# Mutating a minibinder against a bacterial COQ10 START domain protein

The target is a bacterial coenzyme Q-binding protein COQ10 START domain-containing protein.

Target sequence: MPQVEKSALVMYSTQEMFDLVNDVSAYPDFLPNCSGAKVLSSSNEEMTASLEITKAGLTKWFTTKNIFEGNKVKMQLVDGPFKSLQGYWEFVELDEQACKVNLKLEFEFASKLIELAFGKVFNEVAKNMVSAFTQRAKSVYGAR

Starting binder sequence: PPLSEERLEAIAKRIRELFAKLLEEEEKEAAEKGGDDDPVSSLIDEFYEIIRANGISEEDLERLEELLEKSQ

Predicted starting complex, target first:
Amino acid sequence: MPQVEKSALVMYSTQEMFDLVNDVSAYPDFLPNCSGAKVLSSSNEEMTASLEITKAGLTKWFTTKNIFEGNKVKMQLVDGPFKSLQGYWEFVELDEQACKVNLKLEFEFASKLIELAFGKVFNEVAKNMVSAFTQRAKSVYGAR
Amino acid sequence: PPLSEERLEAIAKRIRELFAKLLEEEEKEAAEKGGDDDPVSSLIDEFYEIIRANGISEEDLERLEELLEKSQ
Repeated sequence: MPQVEKSALVMYSTQEMFDLVNDVSAYPDFLPNCSGAKVLSSSNEEMTASLEITKAGLTKWFTTKNIFEGNKVKMQLVDGPFKSLQGYWEFVELDEQACKVNLKLEFEFASKLIELAFGKVFNEVAKNMVSAFTQRAKSVYGAR
Repeated sequence: PPLSEERLEAIAKRIRELFAKLLEEEEKEAAEKGGDDDPVSSLIDEFYEIIRANGISEEDLERLEELLEKSQ
């Protein structure tokens, strides 16, 4: 089962990093191969959102429910080219303006063809996601 | 425009050959790993060349997926 587990220490608060992760509409602006995003519903407790991943002219949309539980955002598959997808973001406060950002993601593609077409690109996006959000934080909040 | 069934089946045959090669490489990787060339990466590149050369759309990919599942 493919698994991504990444973390980083950042000079931004838990709320600041939470807000970046939760700003799904902005993902196509800075995530490589993310070509679209839609927020289908949103509340104080959860969000349902869709992302479009593109490689070599081929695109696939997938939809997750992101549940806000304390310092975690839990991700569950709603629809997409996966047999399974689940994971979480976790924001661990280190200081008023610093936190540890953790990402854990587990997934299995729906078919070997989909895995061949999108497996490498999805893995690369997922593995670089923490770093991408760190750079996004500099763009949005300024270097610290 | 949508690919004919005959062309799609020919492409599916080539993709089945790639699956067989990928499975063979997975078996080698389980026994031993190494080498200067990355044969899995080369096979993935070959797949993308098939996609590009034939103008495979998302709809064609779905049709291919169905054809490849029927071969099981």

Every structure and binding effect described here is a computational prediction rather than a measurement.

Round 1. According to the prediction, Glu26Val makes the binder worse at holding the target. In the parent, meaning the best design so far, Glu26 on helix 1 forms a salt bridge with target Lys112. The variant cannot be placed confidently on the target, so the cause is uncertain, though valine's poor fit in helices may matter as much as the missing charge. The starting design remains the parent.

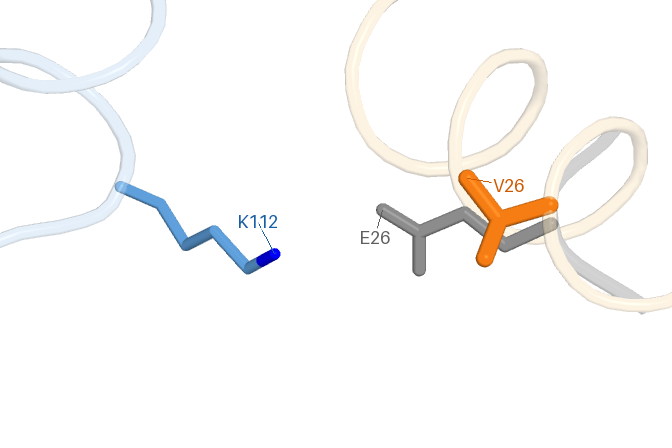
Glu26Val laid onto the parent's pose near target Lys112, with the old side chain gray, the new one orange and target residues blue. These views use one predicted model apiece and draw its polar contacts as dashes; the text follows the consensus of the predictions, so the two can differ.

Round 2. The Glu58Leu variant should bind less tightly than the parent, by prediction. Binder Glu58, on helix 3, rests against target Thr59 and hydrogen bonds to its backbone and side chain. No reliable pose emerges for the variant, but a leucine side chain cannot make those bonds, which suggests a preference for a polar group here. Glu58 stays.

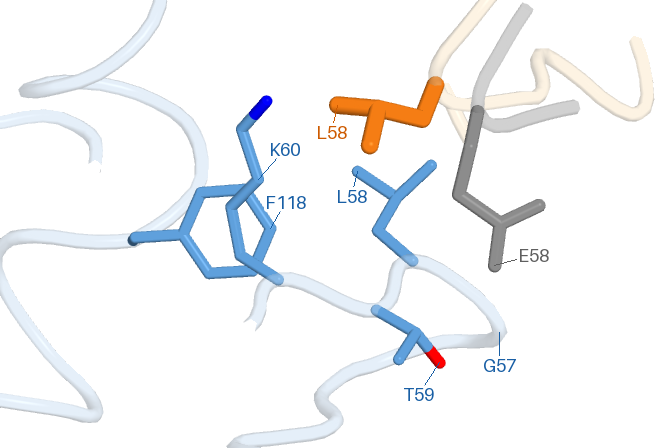
Glu58Leu beside target Gly57, Leu58, Thr59, Lys60 and Phe118.

Round 3. The Glu65Met variant shows reduced predicted binding. On helix 3, the parent's Glu65 hydrogen bonds to target Ser111 and lies against both Ser111 and Ile114. Methionine offers similar length without the carboxylate, so nonpolar contact alone may be insufficient, although the variant's placement is unresolved. The mutation is dropped.

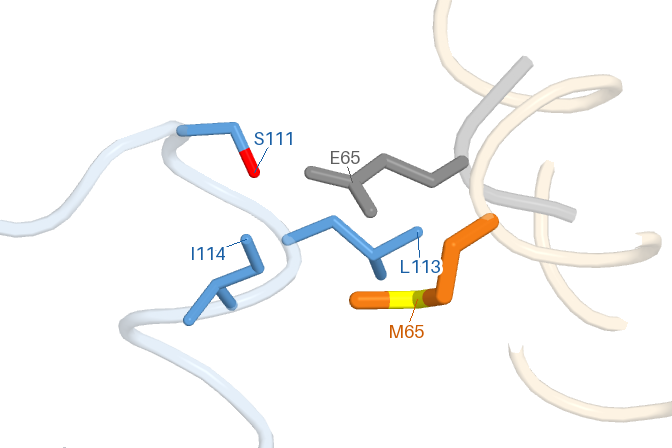
Glu65Met with target Ser111, Leu113 and Ile114.

Round 4. Carrying Glu26Lys and Ser41Asp, the binder is predicted to improve on the parent. Position 26 gives up its salt bridge to target Lys112, and the new lysine finds no lasting partner. On helix 2, Ser41 only grazes target Lys120, whereas Asp41 forms a salt bridge with it. That new charge pair is a plausible source of the gain, but this round does not separate the mutations. Both are carried forward.

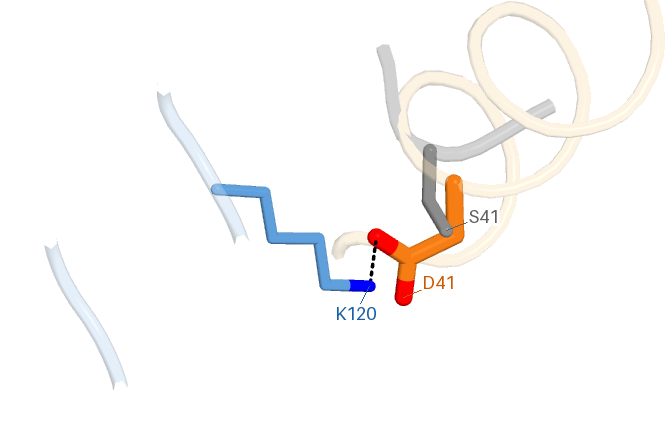
Ser41Asp and target Lys120.

Round 5. Modelled binding deteriorates sharply after Phe47Tyr and Leu61Phe. In the parent, Phe47 on helix 2 lies against target Leu113, Leu116 and Ala117, while Leu61 on helix 3 meets target Leu58 and Leu113. The variant has no dependable pose. Burying a tyrosine hydroxyl among nonpolar groups could be costly, but the pair alone cannot show which mutation is responsible. The parent is retained.

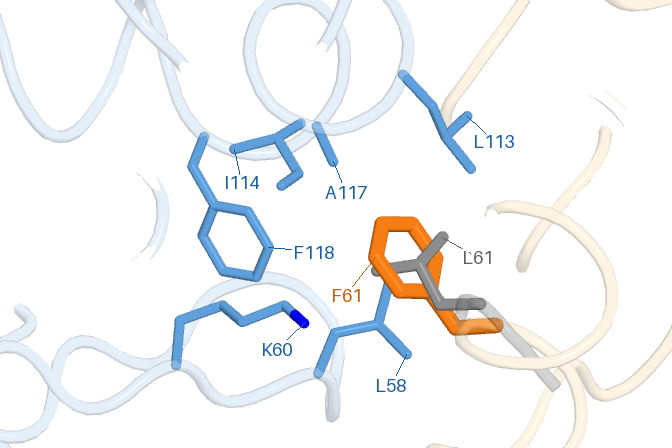
Leu61Phe among target Leu58, Lys60, Leu113, Ile114, Ala117 and Phe118.

Round 6. After Phe19Glu, the binder is expected to hold the target far more loosely than the parent does. Phe19, on helix 1, covers target Lys112, Leu113 and Leu116, and with glutamate no clear arrangement emerges. Although a lysine is nearby, putting a charge against the leucines probably costs more than an ion pair could return. Phe19 stays.

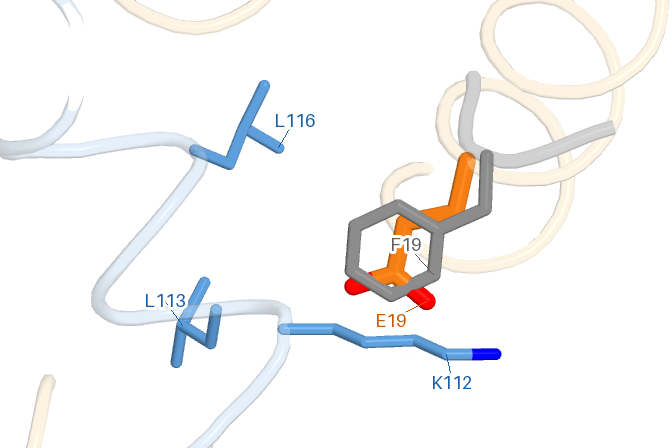
Phe19Glu with target Lys112, Leu113 and Leu116.

Round 7. The prediction is that Glu65Ala with Glu69Asp weakens the binder's hold. Alanine cannot reproduce Glu65's hydrogen bond to target Ser111 and offers less surface to Ile114. Binder Glu69, a turn further along helix 3, only brushes target Ala110 and Ser111. Position 65 therefore seems the likelier cause, though the mutations come together and the variant's contacts are uncertain. Neither is kept.

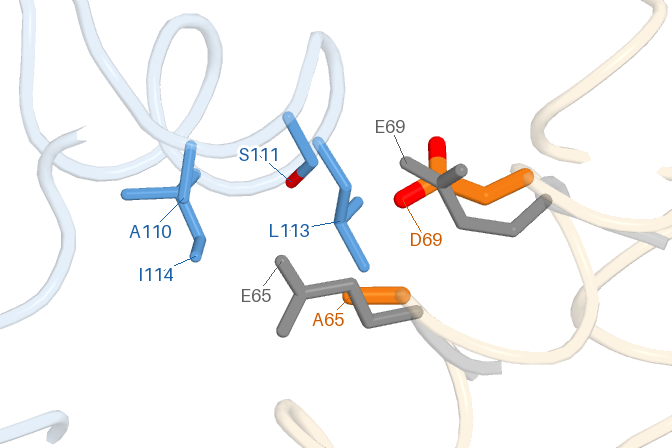
Glu65Ala and Glu69Asp near target Ala110, Ser111, Leu113 and Ile114.

Round 8. The Asp41Tyr variant is predicted to bind much less tightly than the parent. A bulky, neutral ring replaces the carboxylate that pairs with target Lys120, and the binder no longer settles into a trustworthy pose. This supports a role for the salt bridge, although tyrosine's size could add a penalty of its own. Asp41 is retained.

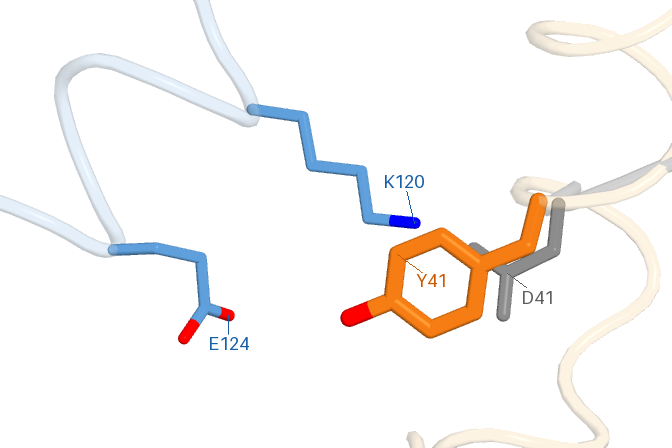
Asp41Tyr with target Lys120 and Glu124.

Round 9. The Phe19Trp variant shows reduced binding in the model. The larger ring keeps contact with target Lys112 and Leu116 but trades Leu113 for Glu115. Elsewhere, binder Ile44 gains contact with target Lys120, and binder Glu62 loses a salt bridge to target Lys60. These distant changes suggest that the extra bulk shifts how the binder sits. The parent stands.

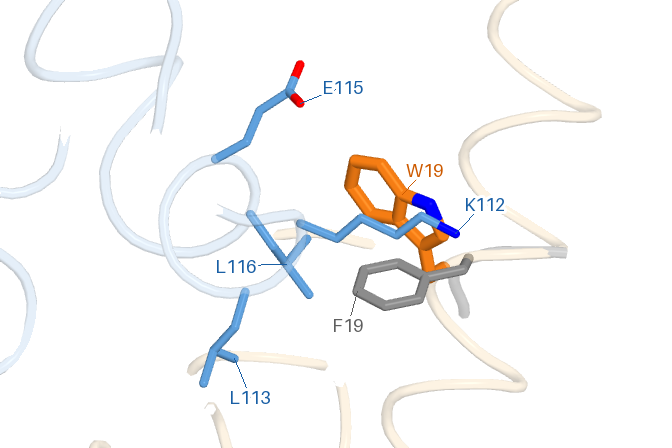
Phe19Trp beside target Lys112, Leu113, Glu115 and Leu116.

Round 10. Carrying Glu65Lys, the binder is severely impaired in predicted binding. The glutamate that hydrogen bonds to target Ser111 becomes a side chain unable to accept such a bond, and the resulting complex is poorly defined. A positive charge may also be unwelcome on this lysine-rich face of the target. The mutation is discarded.

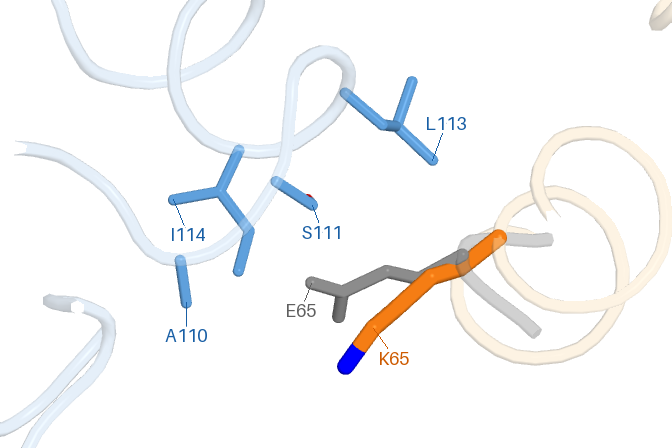
Glu65Lys near target Ala110, Ser111, Leu113 and Ile114.

Round 11. Computed binding improves after Leu61Phe alone. Phenylalanine keeps leucine's contacts with target Leu58 and Leu113 and also reaches Lys60, Ile114 and Ala117. The ring appears to fill the space between the target's strand and helix more completely. In hindsight, the loss in round 5 points to Phe47Tyr, either by itself or in combination with this ring. Phe61 joins the parent.

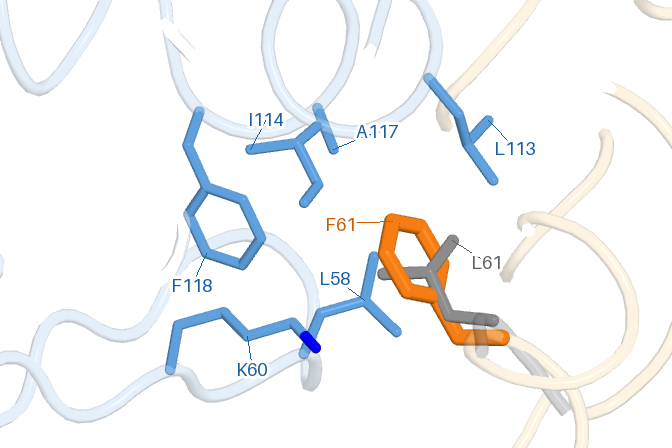
Leu61Phe with target Leu58, Lys60, Leu113, Ile114, Ala117 and Phe118.

Round 12. After Glu58Asp, the binder is predicted to hold on more tightly than the parent does. In the current parent, Glu58 makes only glancing contact with target Thr59. Aspartate restores close contact and the hydrogen bonds to that residue's backbone and side chain, while binder Phe61 now reaches target Phe118. The shorter side chain probably presents the same carboxylate at a more suitable distance. Asp58 is carried forward.

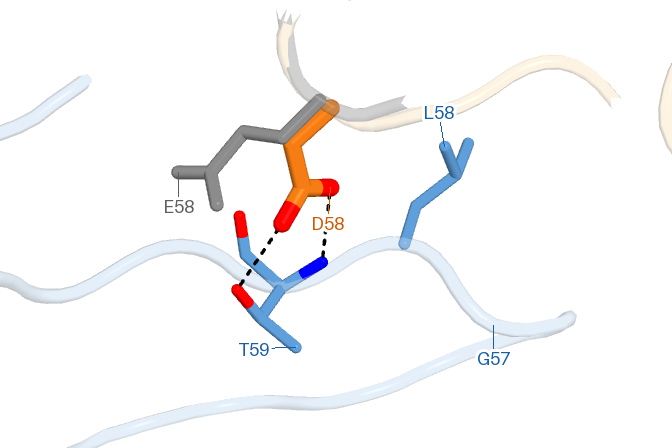
Glu58Asp beside target Gly57, Leu58 and Thr59.

Round 13. According to the prediction, Tyr48Phe with Glu65Lys makes the binder far worse at holding the target. On helix 2, Phe48 still lies against target Lys55, Ala56 and Ala117 but lacks tyrosine's hydrogen bond to the Ala117 backbone. Binder Lys65 touches target Ser111, Leu113 and Ile114 but loses the bond to Ser111. Because Glu65Lys alone is very damaging in round 10, the value of the tyrosine hydroxyl remains unknown. Both mutations are dropped.

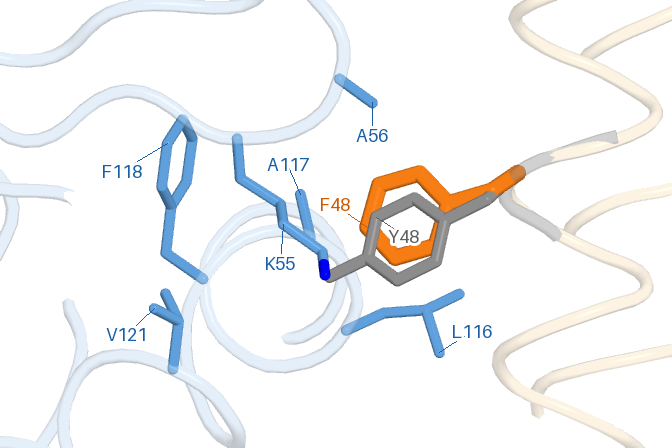
Tyr48Phe among target Lys55, Ala56, Leu116, Ala117, Phe118 and Val121.

Round 14. The Phe61His variant is expected to bind far less tightly than the parent. Phe61 nestles among target Leu58, Lys60, Leu113, Ile114, Ala117 and Phe118, whereas the histidine variant has no well-determined position. A smaller, polar ring presumably sheds water here without finding good partners for its nitrogens. Phe61 stays.

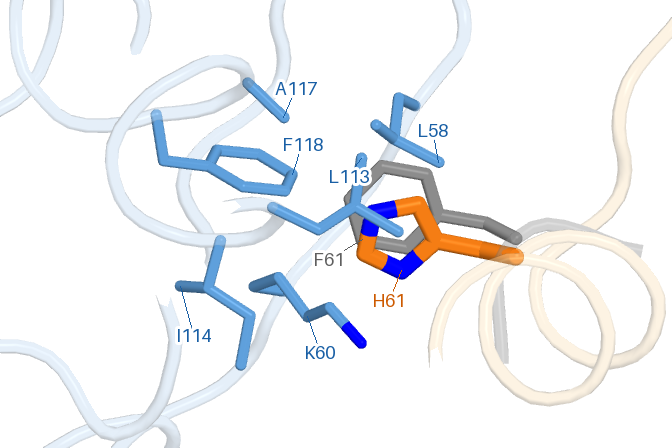
Phe61His among target Leu58, Lys60, Leu113, Ile114, Ala117 and Phe118.

Round 15. The variant with Ile44Phe and Asp58Thr shows reduced predicted binding. On helix 2, Phe44 presses against target Leu116 and Lys120, which isoleucine only skims. Binder Thr58 bonds to the backbone of target Gly57 and Thr59 but loses the packing and side-chain bond with Thr59. Binder Glu65 leaves target Ser111 for contact with Leu113 and a salt bridge with Lys60, and binder Lys26 pairs with target Glu115. The new contacts apparently fail to repay the lost ones, though neither mutation can be blamed individually. The parent is unchanged.

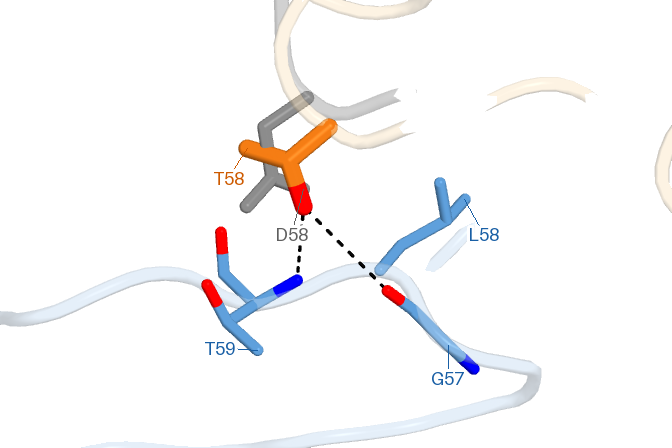
Asp58Thr with target Gly57, Leu58 and Thr59.

Round 16. Carrying Ile15Lys and Ile56Met, the binder is greatly impaired in modelled binding. Ile15 on helix 1 rests on target Leu113, while the binder's loop residue Ile56 scarcely reaches target Leu58. The variant cannot be positioned reliably. A charge beside target Leu113 is the more obvious liability, but methionine may contribute. Neither mutation is kept.

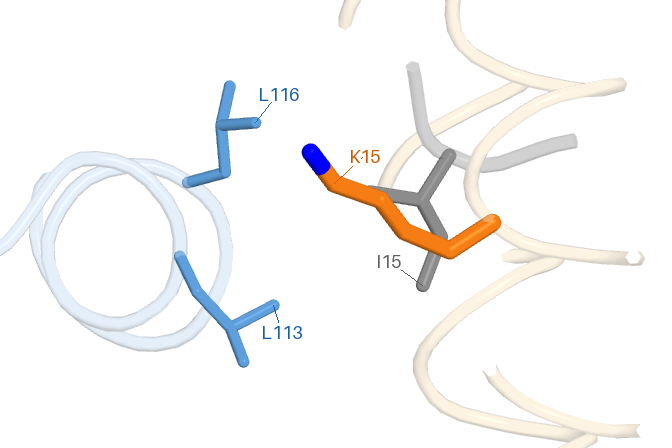
Ile15Lys near target Leu113 and Leu116.

Round 17. Predicted binding remains comparable after Glu69Gln. Binder Glu69 makes only marginal contact with target Ser111 and Lys112, and glutamine just brushes Ser111. The charge at this peripheral position seems to matter little. With no gain, the parent keeps Glu69.

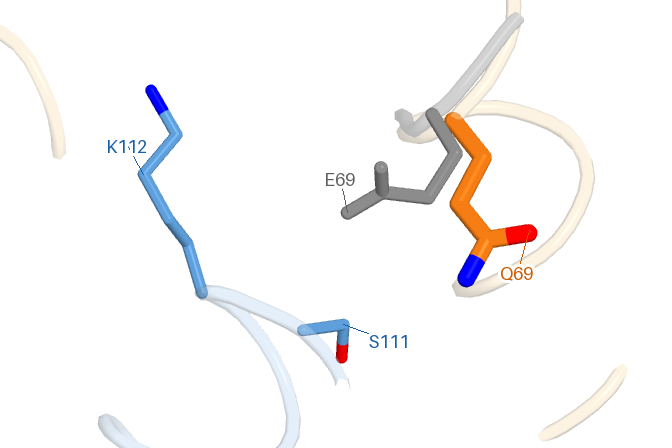
Glu69Gln beside target Ser111 and Lys112.

Round 18. After Leu18Ile and Ile51Val, the binder is computed to hold the target more tightly than the parent does. On helix 1, Leu18 has no consistent target contact, but Ile18 meets target Leu116. On helix 2, the smaller Val51 preserves isoleucine's contact with target Leu58, which binder Phe47 now reaches too. These modest changes of shape may let the nonpolar surfaces fit more closely, though the credit cannot be divided. Both enter the parent.

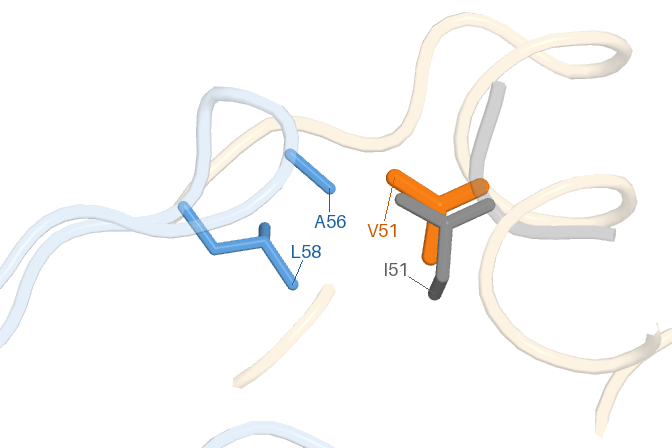
Ile51Val with target Ala56 and Leu58.

Round 19. By prediction, Phe19Ile with Leu22Val leaves the binder no better or worse at holding the target. Ile19 keeps contact with target Lys112 but loses Leu113 and Leu116, and position 22, also on helix 1, only grazes target Leu116 either way. Binder Phe47 loses target Leu58. Meanwhile, binder Leu23 gains contact with target Lys112 and binder Lys26 forms a salt bridge with target Glu115, which may offset the losses. The parent is retained.

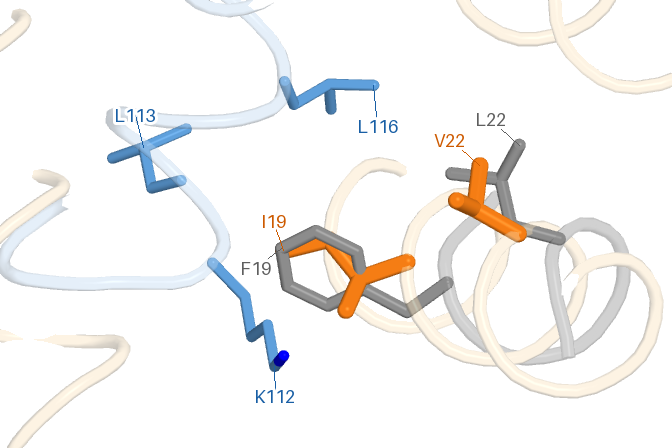
Phe19Ile and Leu22Val near target Lys112, Leu113 and Leu116.

The best design overall comes from round 18. It carries Leu18Ile, Glu26Lys, Ser41Asp, Ile51Val, Glu58Asp and Leu61Phe, has a confidently modelled interface, and is predicted to bind far better than the starting design.

Final binder sequence: PPLSEERLEAIAKRIREIFAKLLEEKEKEAAEKGGDDDPVDSLIDEFYEIVRANGISDEDFERLEELLEKSQ

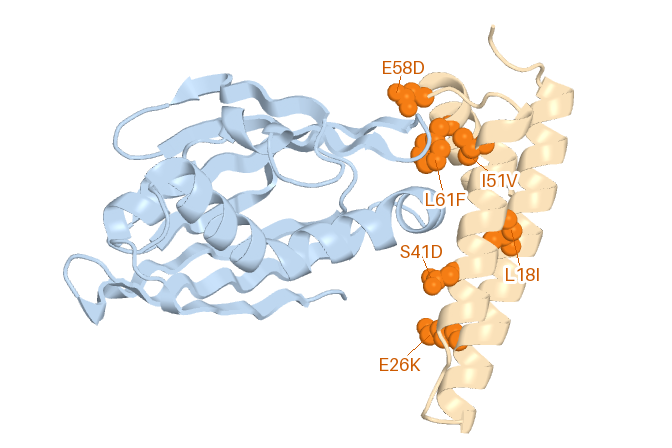
The whole final complex, with the target pale blue, the binder pale orange and side chains that differ from the start as orange spheres.

Against this target, the predictions favor a closely fitted nonpolar surface over its Leu58 and the helix bearing Leu113, Ile114, Leu116 and Ala117. The binder supplies this through Ile15, Ile18, Phe19, Phe47, Val51, Phe61 and Leu68. Position 61 prefers phenylalanine to leucine, and strongly prefers it to histidine. Position 19 suits phenylalanine and tolerates isoleucine, at least alongside Leu22Val, but fares worse with tryptophan.

Around that patch, the predictions favor well-placed acidic side chains on the binder: Asp41 for target Lys120, Asp58 for target Thr59 and Glu65 for target Ser111. Binder Tyr48 adds packing and a hydrogen bond to the backbone of target Ala117, although its hydroxyl is never tested alone, while binder position 69 can do without its charge. The changes to avoid are charged or polar groups within the nonpolar patch, hydrophobic replacements for the acids at 41, 58 and 65, and a lysine at 65.